# Fitting a nanobody to a trypsin-like serine protease from Azospirillum

How do you cover exposed hydrophobic side chains when charged groups sit right beside them? This site on an Azospirillum trypsin-like serine protease mixes leucine, isoleucine and proline with arginine, aspartate and glutamate. Burying hydrocarbon generally pays, but stripping water from a charge is costly unless the binder supplies a partner.

Target sequence: MSRQTGKRIVDLVRRTAIGSAVLAGVGACALNGTFEAPSAMPTLAPMLERVLPGVVSIAASGQFSAEEMALIRDPEFRAMLGLPKRMGPEEGRFLVQGSGIVIDALSGSILTTRHLVDGADEITVTLKDARSLPGRIVGTDAAGDIAVIQVEARDLAAVPLGNSDDLRVGDFVVAIGNPFGLAQTATLGIVSGLGARNPTEPDGSFIQTDASINPGNSGGALVTLRGELVGVNDSLIGSSVSNSGIGFAIPIARANRSIDRLLRRNVTRP

Starting nanobody: QVQLVESGGGLVQVGGSLRLSCVVSGSISTNSKMGWYRQAPGKRREMVADITYDGYTNYAGSVKGRFTISRDNAKKTSYLQMNNVKPEDTGVYYCRLNSYGDYWGQGTQVTVSS

Backbone model:
């Protein structure tokens, strides 16, 4: 059997395959150009490009309370954490990093969780465009785990508001954070549960999701596939469950009631 | 305090046009969403259209291509331009504002006659 016979067989197979692909492609393209593509978008990237500028990084630092310092100094507590018996000079201050949401671009209002900023004497807000700004706590709502921070900046972008009361179990949601200022995160999931932590107190409601919620995206945005804000990611709520695949967010309708109360309190003072 | 006032409802012939307006008194956040909902007799209230502060729109399938939502942020006003109206568009139209709270207008009647 000569080498030239093997070459002829390979060439015929290649020519046959090329000819078949061309004819199939022509038939599909000739259907008057009215082919209806599926309406579903295969990527979230266009939505995220619009929303991500409104999700900021928050770094909060402060001094531990006297009660917290007593615990941190406790040799048994330190041994449990694998810490040296003696405190280092920097162990008297905490540093917490998480995320925040621009809710009003004109006033520079940023929504986050209270637990992220509680007790902080220094807050730094880092934007997607790398601006690093000092933040001021406007107010907190301990019961709702909500805080409002203000920055002075121009050219902010707010995350568009959705309606968390319209959510249903099975709706897609995206959890968004910016824990380090330049390294934004997005995780996709569904609403896996809706409920009250206490059935007799509806203001204690939460959104349960299998979108990953962690300390880095805590205080950040839970959005719909359209990029509309429906919740505030809250890693503290999930910490008692200790179960992967279960995350929690504060419904935006609940957060907004806290914000409204904080703004009214400031207006009514003599 | 936030109040929503609708206007522009009334009688319109099939195939005609009508423009609804909703003016907001009070403060609006820059992440707010304004919307229009409608309720026909004996039916649930349904979303018609909504629009974000930065102009991103969404429409119910039954009105897409015929209705246009817009907003003027300086005037704190949303508009619903209703074109080529059909009998099934008859109902009470409600303005909705999602801002620092969830607010509804009192509604305006739209009646499509043959």
């Amino acid at each position: 059997m000569s080498r030239q016979t093997g070459k002829r067989i390979v060439d015929l197979v290649r020519r046959t395959a090329i000819g078949s692909a061309v004819l199939a492609g022509v038939g599909a393209c000739a259907l008057n150009g009215t082919f209806e593509a599926p309406s579903a978008m295969p990527t979230l990237a266009p939505m995220l490009e619009r929303v991500l500028p409104g999700v900021v990084s928050i770094a909060a630092s402060g001094q531990f309370s006297a009660e917290e310092m007593a615990l941190i100094r406790d040799p048994e507590f330190r041994a449990m954490l694998g810490l040296p018996k003696r405190m280092g000079p920097e162990e008297g201050r905490f540093l917490v990093q998480g995320s925040g949401i621009v809710i009003d671009a004109l006033s520079g209002s940023i929504l986050t969780t209270r637990h992220l900023v509680d007790g902080a004497d220094e807050i730094t807000v880092t934007l997607k465009d790398a601006r690093s700004l000092p933040g001021r706590i406007v107010g907190t709502d301990a019961a709702g785990d909500i805080a409002v921070i203000q920055v002075e900046a121009r050219d902010l972008a707010a995350v568009p508001l959705g309606n968390s009361d319209d959510l249903r179990v099975g709706d897609f949601v995206v959890a968004i954070g910016n824990p380090f200022g330049l390294a934004q995160t997005a995780t996709l999931g569904i609403v896996s549960g809706l409920g009250a932590r206490n059935p007799t107190e509806p203001d204690g409601s939460f959104i349960q999701t299998d979108a990953s919620i962690n300390p880095g995206n805590s205080g950040g945005a839970l959005v719909t596939l359209r990029g509309e804000l429906v919740g505030v990611n809250d890693s503290l709520i999930g910490s008692s469950v200790s179960n992967s695949g279960i995350g929690f967010a504060i419904p935006i309708a609940r957060a907004n009631r806290s914000i409204d109360r904080l703004l009214r309190r400031n207006v009514t003072r003599p | 305090q936030v109040q929503l006032v609708e206007s522009g409802g009334g009688l319109v012939q099939v195939g005609g046009s009508l423009r609804l307006s909703c003016v907001v008194s009070g403060s609006i956040s820059t992440n707010s969403k304004m919307g229009w909902y409608r309720q026909a007799p004996g039916k649930r209230r349904e979303m018609v259209a909504d629009i974000t502060y930065d102009g991103y729109t969404n429409y119910a399938g039954s009105v897409k291509g015929r209705f246009t939502i817009s907003r003027d942020n300086a005037k704190k006003t949303s508009y619903l331009q209703m074109n080529n109206v059909k009998p099934e568009d008859t109902g009470v139209y409600y303005c909705r504002l999602n801002s620092y709270g969830d607010y509804w207008g009192q509604g305006t009647q739209v009646t499509v006659s043959s």

All structures and binding effects here are computed, so however plausible they look, none is a measurement. Numbering runs sequentially along each chain, without an antibody scheme. Each candidate mutates the baseline, meaning the best design so far. Protease residues are marked "target"; all others belong to the nanobody.

## Asn31 to Asp, Asp50 to Ala

The modelled interface deteriorates sharply, leaving no reliable pose. In the baseline, CDR1's Asn31 lies against target Ile103, Pro160 and Leu161, while CDR2's Asp50 forms a salt bridge with target Arg226. Putting a charge among hydrophobic groups could be costly, as could deleting the bridge.

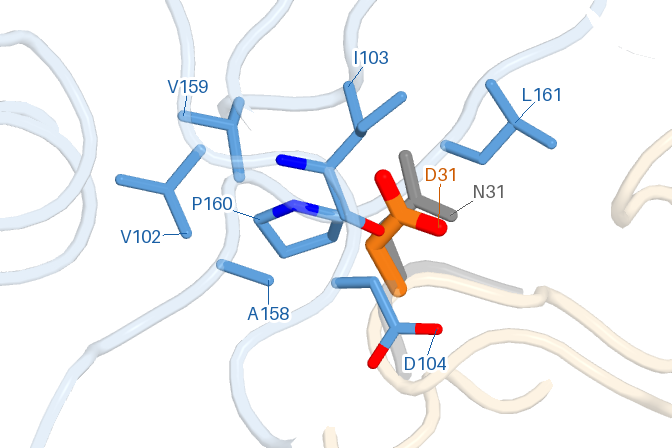
Asn31 to Asp on the baseline pose near target Ile103, Pro160 and Leu161, with the old side chain gray, the new orange and the target blue. In every panel, a dashed line is a polar contact in that particular model; the text counts only contacts that most of the models share.

## Ser99 to Ala, Tyr100 to Trp

This CDR3 pair is predicted to be harmful. Ala99 retains the backbone hydrogen bond to target Asn256. Trp100 still covers target Ile259 and Leu263 and reaches target Ile103, but loses tyrosine's hydrogen bond to target Asp104. Asn98 also leaves target Leu161, so the loop may fit differently.

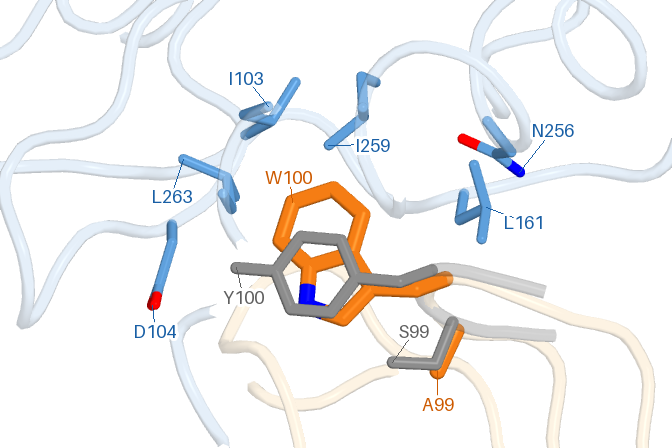
Ser99 to Ala and Tyr100 to Trp beside target Asp104, Asn256 and Ile259.

## Ser32 to Arg, Tyr56 to Arg

The prediction is much worse, and the nanobody cannot be placed confidently. Ser32 only grazes target Leu161, and Tyr56 rests against target Arg50. Arginine may be too bulky at the first position and repelled at the second.

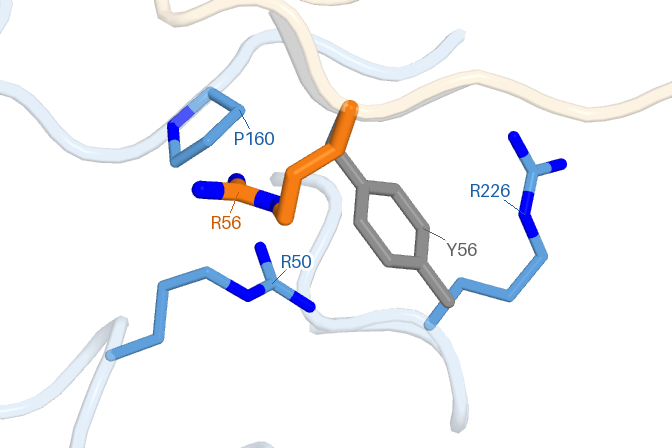
Tyr56 to Arg on the baseline pose, near target Arg50 and Arg226.

## Tyr56 to Phe, Tyr100 to Phe

These mutations are predicted to be harmless, but bring no gain and are not kept. Phe56 still meets target Arg50. Phe100 contacts target Ile103, Ile259 and Leu263 without bonding to target Asp104, and Asn98 again leaves target Leu161. Both hydroxyls look dispensable, and the similar contact losses with Trp100 do not explain that earlier setback.

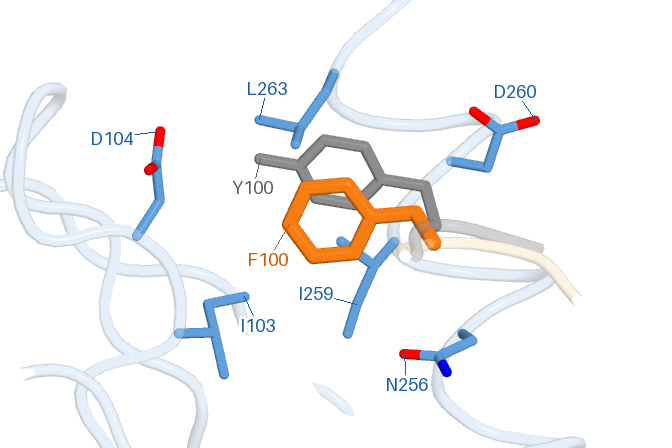
Tyr100 to Phe among target Ile103, Asp104, Ile259 and Leu263.

## Lys33 to Arg, Tyr56 to Pro, Arg96 to Leu

Here the model deteriorates badly and yields no dependable pose. Baseline salt bridges join Lys33 to target Glu228 and Arg96 to target Asp166. Arginine preserves the charge at 33, but leucine cannot form a bridge, and proline removes an aromatic ring while constraining CDR2. The blame cannot be divided.

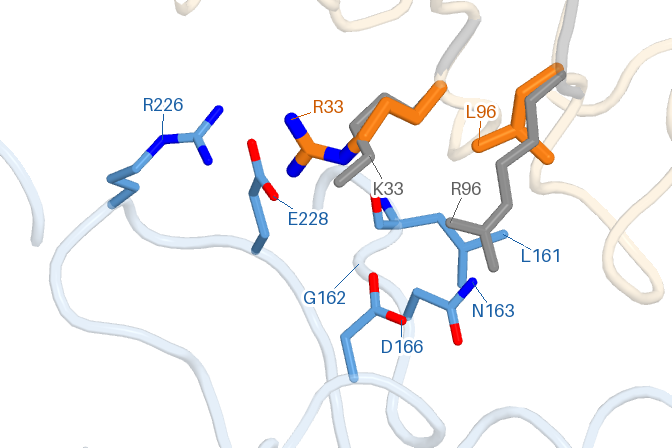
Lys33 to Arg and Arg96 to Leu on the baseline pose, near target Asp166 and Glu228.

## Lys33 to Gly, Asn98 to Leu, Tyr100 to Phe

This combination is predicted to be very harmful, with no trustworthy placement. Phe100 is tolerated in an earlier candidate, which points toward the other mutations. Glycine removes the charge facing target Glu228, a plausible cause, while leucine's own effect beside target Leu161 cannot be read.

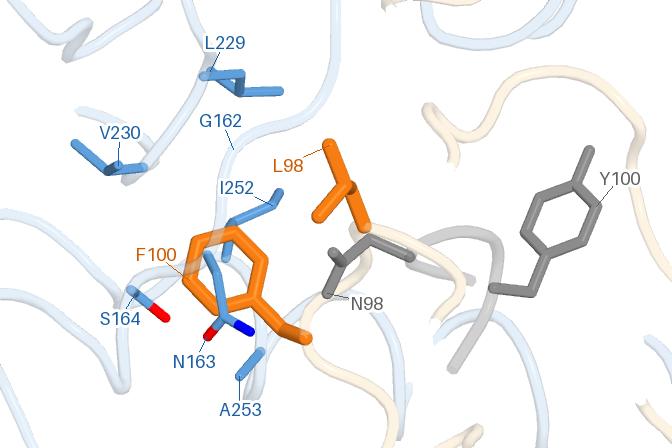
Asn98 to Leu and Tyr100 to Phe on the baseline pose, with target Gly162 and Asn163.

## Ser32 to Ala, Asn98 to Asp

Despite the modest changes in size, the modelled interface deteriorates greatly and its geometry becomes uncertain. Both original residues lie by target Leu161. A carboxylate is harder to desolvate than an amide, so Asp98 may suit that neighbor poorly.

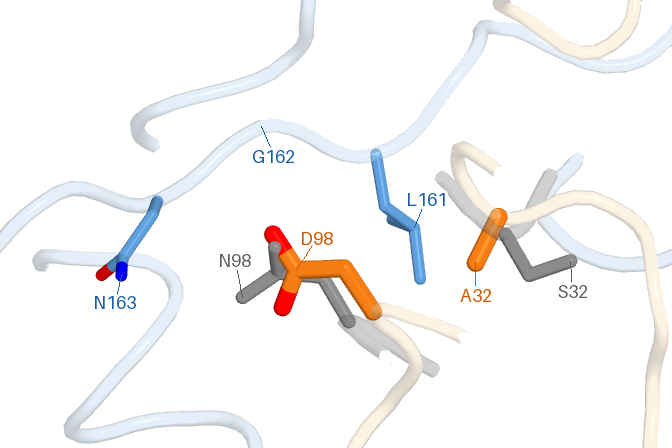
Ser32 to Ala and Asn98 to Asp beside target Leu161, Gly162 and Asn163.

## Ser32 to Leu, Asp102 to Val

The candidate fares far worse, without a convincing predicted pose. Valine removes an acid near target Asp165, which should ease repulsion. Any such benefit is outweighed, perhaps because Leu32 crowds the space by target Leu161 or valine disturbs CDR3.

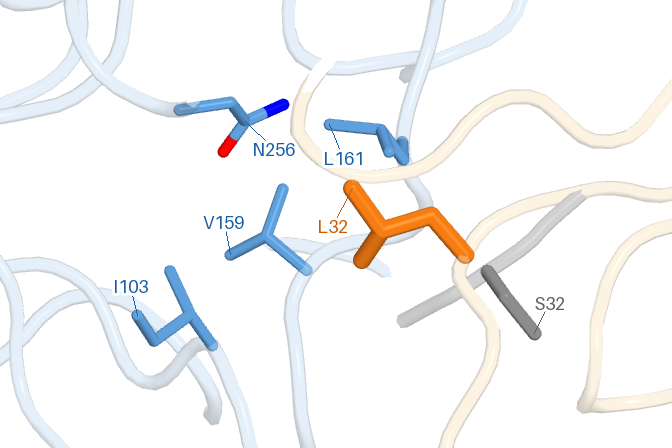
Ser32 to Leu on the baseline pose, near target Ile103 and Leu161.

## Lys33 to Phe, Arg96 to Asn

Severe harm is predicted, and no clear pose emerges. Neither replacement is charged, so the salt bridges to target Glu228 and Asp166 cannot survive. Losing them together probably leaves those acids poorly compensated.

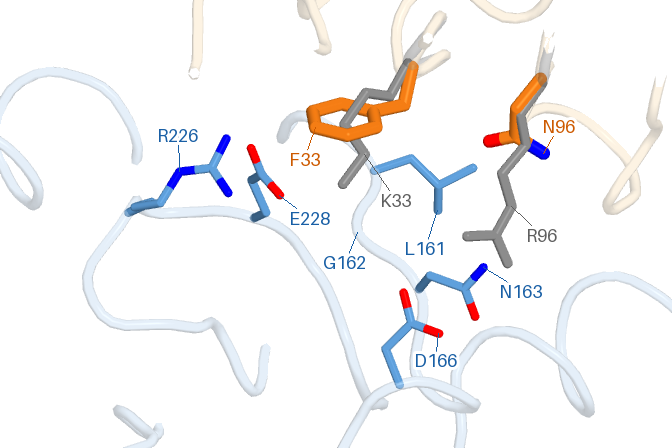
Lys33 to Phe and Arg96 to Asn on the baseline pose, near target Asp166 and Glu228.

## Thr30 to Leu, Ser99 to Thr, Tyr100 to Trp

The modelled interface deteriorates markedly. Leu30 keeps contact with target Leu106 but loses threonine's hydrogen bonds to target Asp104 and the target Ala105 backbone. Thr99 preserves the backbone bond to target Asn256, while Trp100 lies along the target helix and also releases target Asp104. Stranding that carboxylate is a likely cost.

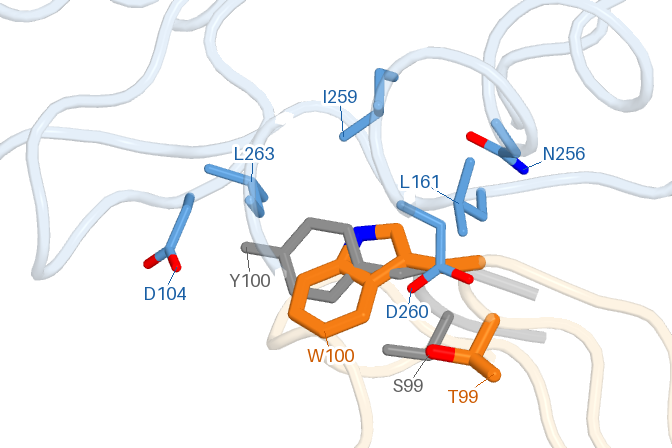
Ser99 to Thr and Tyr100 to Trp with target Asp104, Asn256 and Leu263.

## Asn31 to Tyr, Asn98 to Ala

Predicted binding suffers heavily, and the pose is unresolved. Asn31 normally makes a backbone-to-backbone hydrogen bond with target Leu161. A large ring may prevent that close approach, while alanine at 98 offers the same leucine less surface.

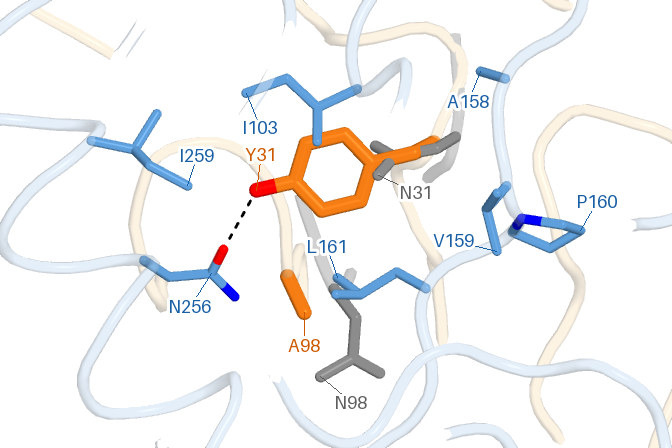
Asn31 to Tyr and Asn98 to Ala around target Pro160 and Leu161.

## Met34 to Leu, Asn98 to Leu

The modelled interface improves, and both mutations enter the baseline. Where Asn98 touches target Leu161, Leu98 extends along target Leu161, Gly162 and Asn163. Tyr100 also gains contact with target Asp260. Leucine is similar in size to asparagine but easier to bury, which may explain the gain. Residue 34 has no persistent target contact before or after, though it could help indirectly.

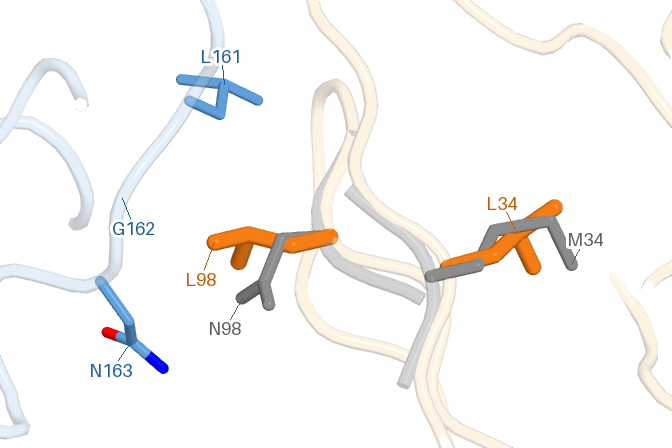
Met34 to Leu and Asn98 to Leu with target Leu161, Gly162 and Asn163.

## Thr30 to His, Arg96 to Tyr

Against the new baseline, this pair is predicted to be strongly harmful. His30 keeps the hydrogen bond to target Asp104 but not to target Ala105. Tyr96 gives up the bridge to target Asp166 and merely brushes target Asn163, seemingly a poor trade. Meanwhile, Tyr100 loses its bond to target Asp104, and Asn31 switches from the backbone of target Ile103 to that of target Val159.

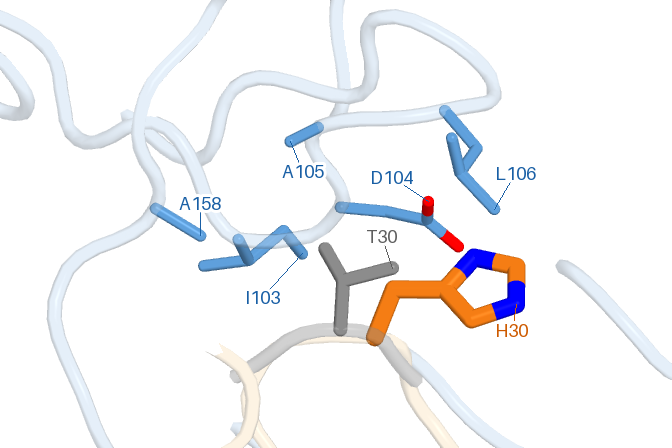
Thr30 to His beside target Asp104, Ala105 and Leu106.

## Thr30 to Tyr, Asn31 to Phe

The model deteriorates steeply, giving no credible arrangement. The small, polar originals hydrogen-bond to the stretch from target Ile103 to Ala105. Adjacent aromatic rings may be unable to nestle there.

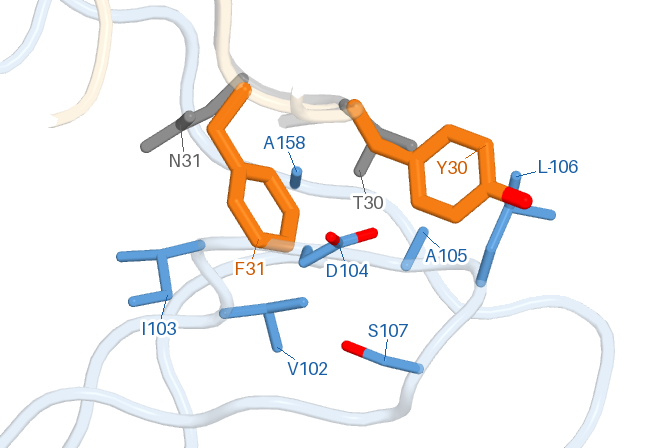
Thr30 to Tyr and Asn31 to Phe on the baseline pose, near target Ile103 and Asp104.

## Thr30 to His, Thr52 to Leu, Arg96 to Tyr

Together these are predicted to be helpful, and all are carried forward. Only Thr52 to Leu separates this candidate from the unsuccessful His30 and Tyr96 pair, so it accounts for the reversal in this background.

Thr52 meets only target Pro160, whereas the longer leucine also reaches target Arg226 and Glu228, plausibly using the hydrocarbon portions of those charged side chains. Nearby, Asp54 gains a salt bridge to target Arg50 and contact with target Pro160, and Tyr56 reaches target Arg226. Tyr96 now hydrogen-bonds to target Asn163 and His30 holds target Asp104, although Asn31 leaves target Ile103. Whether His30 and Tyr96 add anything themselves remains untested.

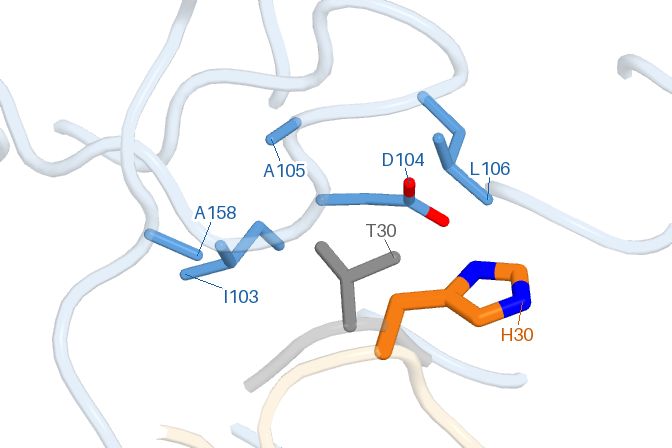
Thr30 to His with target Ile103, Asp104 and Leu106.

## Leu52 to Pro, Tyr96 to Arg, Leu98 to Asn

The modelled interface deteriorates substantially. Pro52 scarcely reaches target Arg226, Asp54 leaves target Pro160, and Tyr56 leaves target Arg226. Arg96 recovers its bridge to target Asp166 and Asn98 bonds to the target Gly162 backbone, but these polar gains apparently cannot replace the leucines' packing.

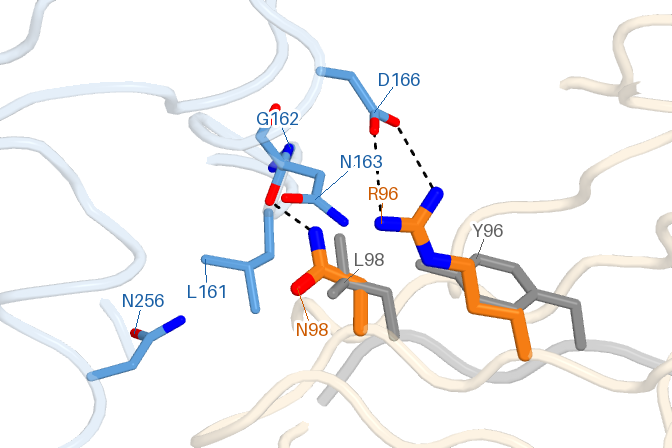
Tyr96 to Arg and Leu98 to Asn near target Gly162, Asn163 and Asp166.

## Ser29 to Tyr, His30 to Tyr, Tyr96 to His

This set is predicted to be harmful, so the baseline stands. Ser29 hardly contacts the target, while Tyr29 reaches target Leu263 and bonds to the target Asp260 backbone. However, Tyr30 loses the hydrogen bond to target Asp104, and the shorter His96 loses target Asn163. Those losses may outweigh the added contact.

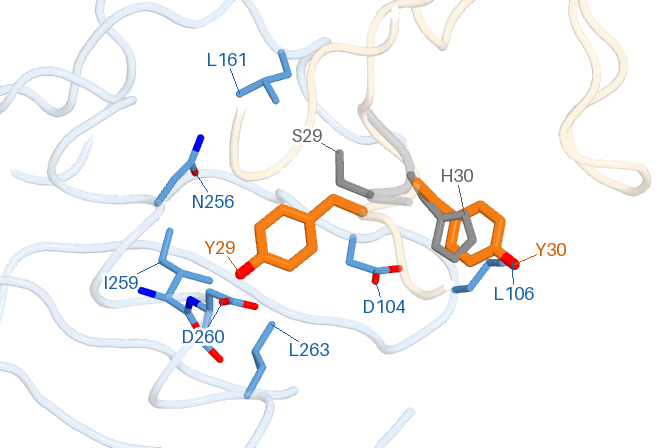
Ser29 to Tyr and His30 to Tyr with target Asp104, Asp260 and Leu263.

## What this target wants from a binder

The best design combines Thr30 to His, Met34 to Leu, Thr52 to Leu, Arg96 to Tyr and Asn98 to Leu. Its interface is confidently modelled and predicted to be far better than the starting one.

Final nanobody: QVQLVESGGGLVQVGGSLRLSCVVSGSISHNSKLGWYRQAPGKRREMVADILYDGYTNYAGSVKGRFTISRDNAKKTSYLQMNNVKPEDTGVYYCYLLSYGDYWGQGTQVTVSS

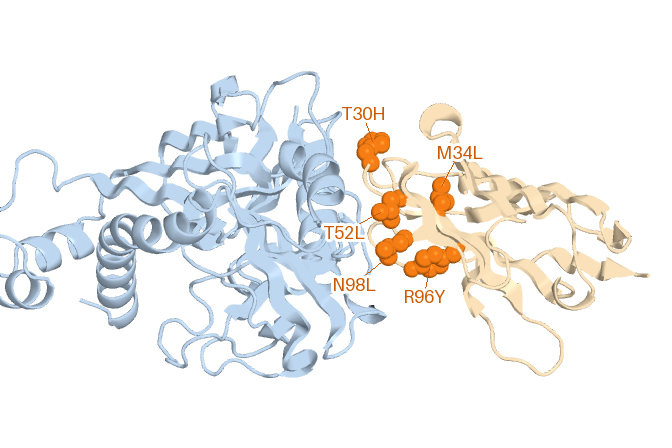
The final complex, with the target pale blue, the nanobody pale orange and mutated side chains as orange spheres.

The predictions favor leucine at 52, against target Pro160, Arg226 and Glu228, and probably at 98, along target Leu161 to Asn163. Aromatic rings suit 56, beside target Arg50, and 100, against target Ile259 and Leu263. Tyrosine and phenylalanine perform alike there in the starting background.

Around that packing, they favor matched polar partners: threonine or histidine at 30 for target Asp104, Asn31 against the target backbone, Lys33 for target Glu228, Asp50 for target Arg226 and Asp54 for target Arg50. Position 96 can use arginine for target Asp166 or, alongside Leu52, tyrosine for target Asn163.

They disfavor bulk at 31 and 32, acids at 31 and 98, proline at 52 and 56, and tryptophan at 100. Each of these appears only alongside other mutations, so the individual warnings are inferences.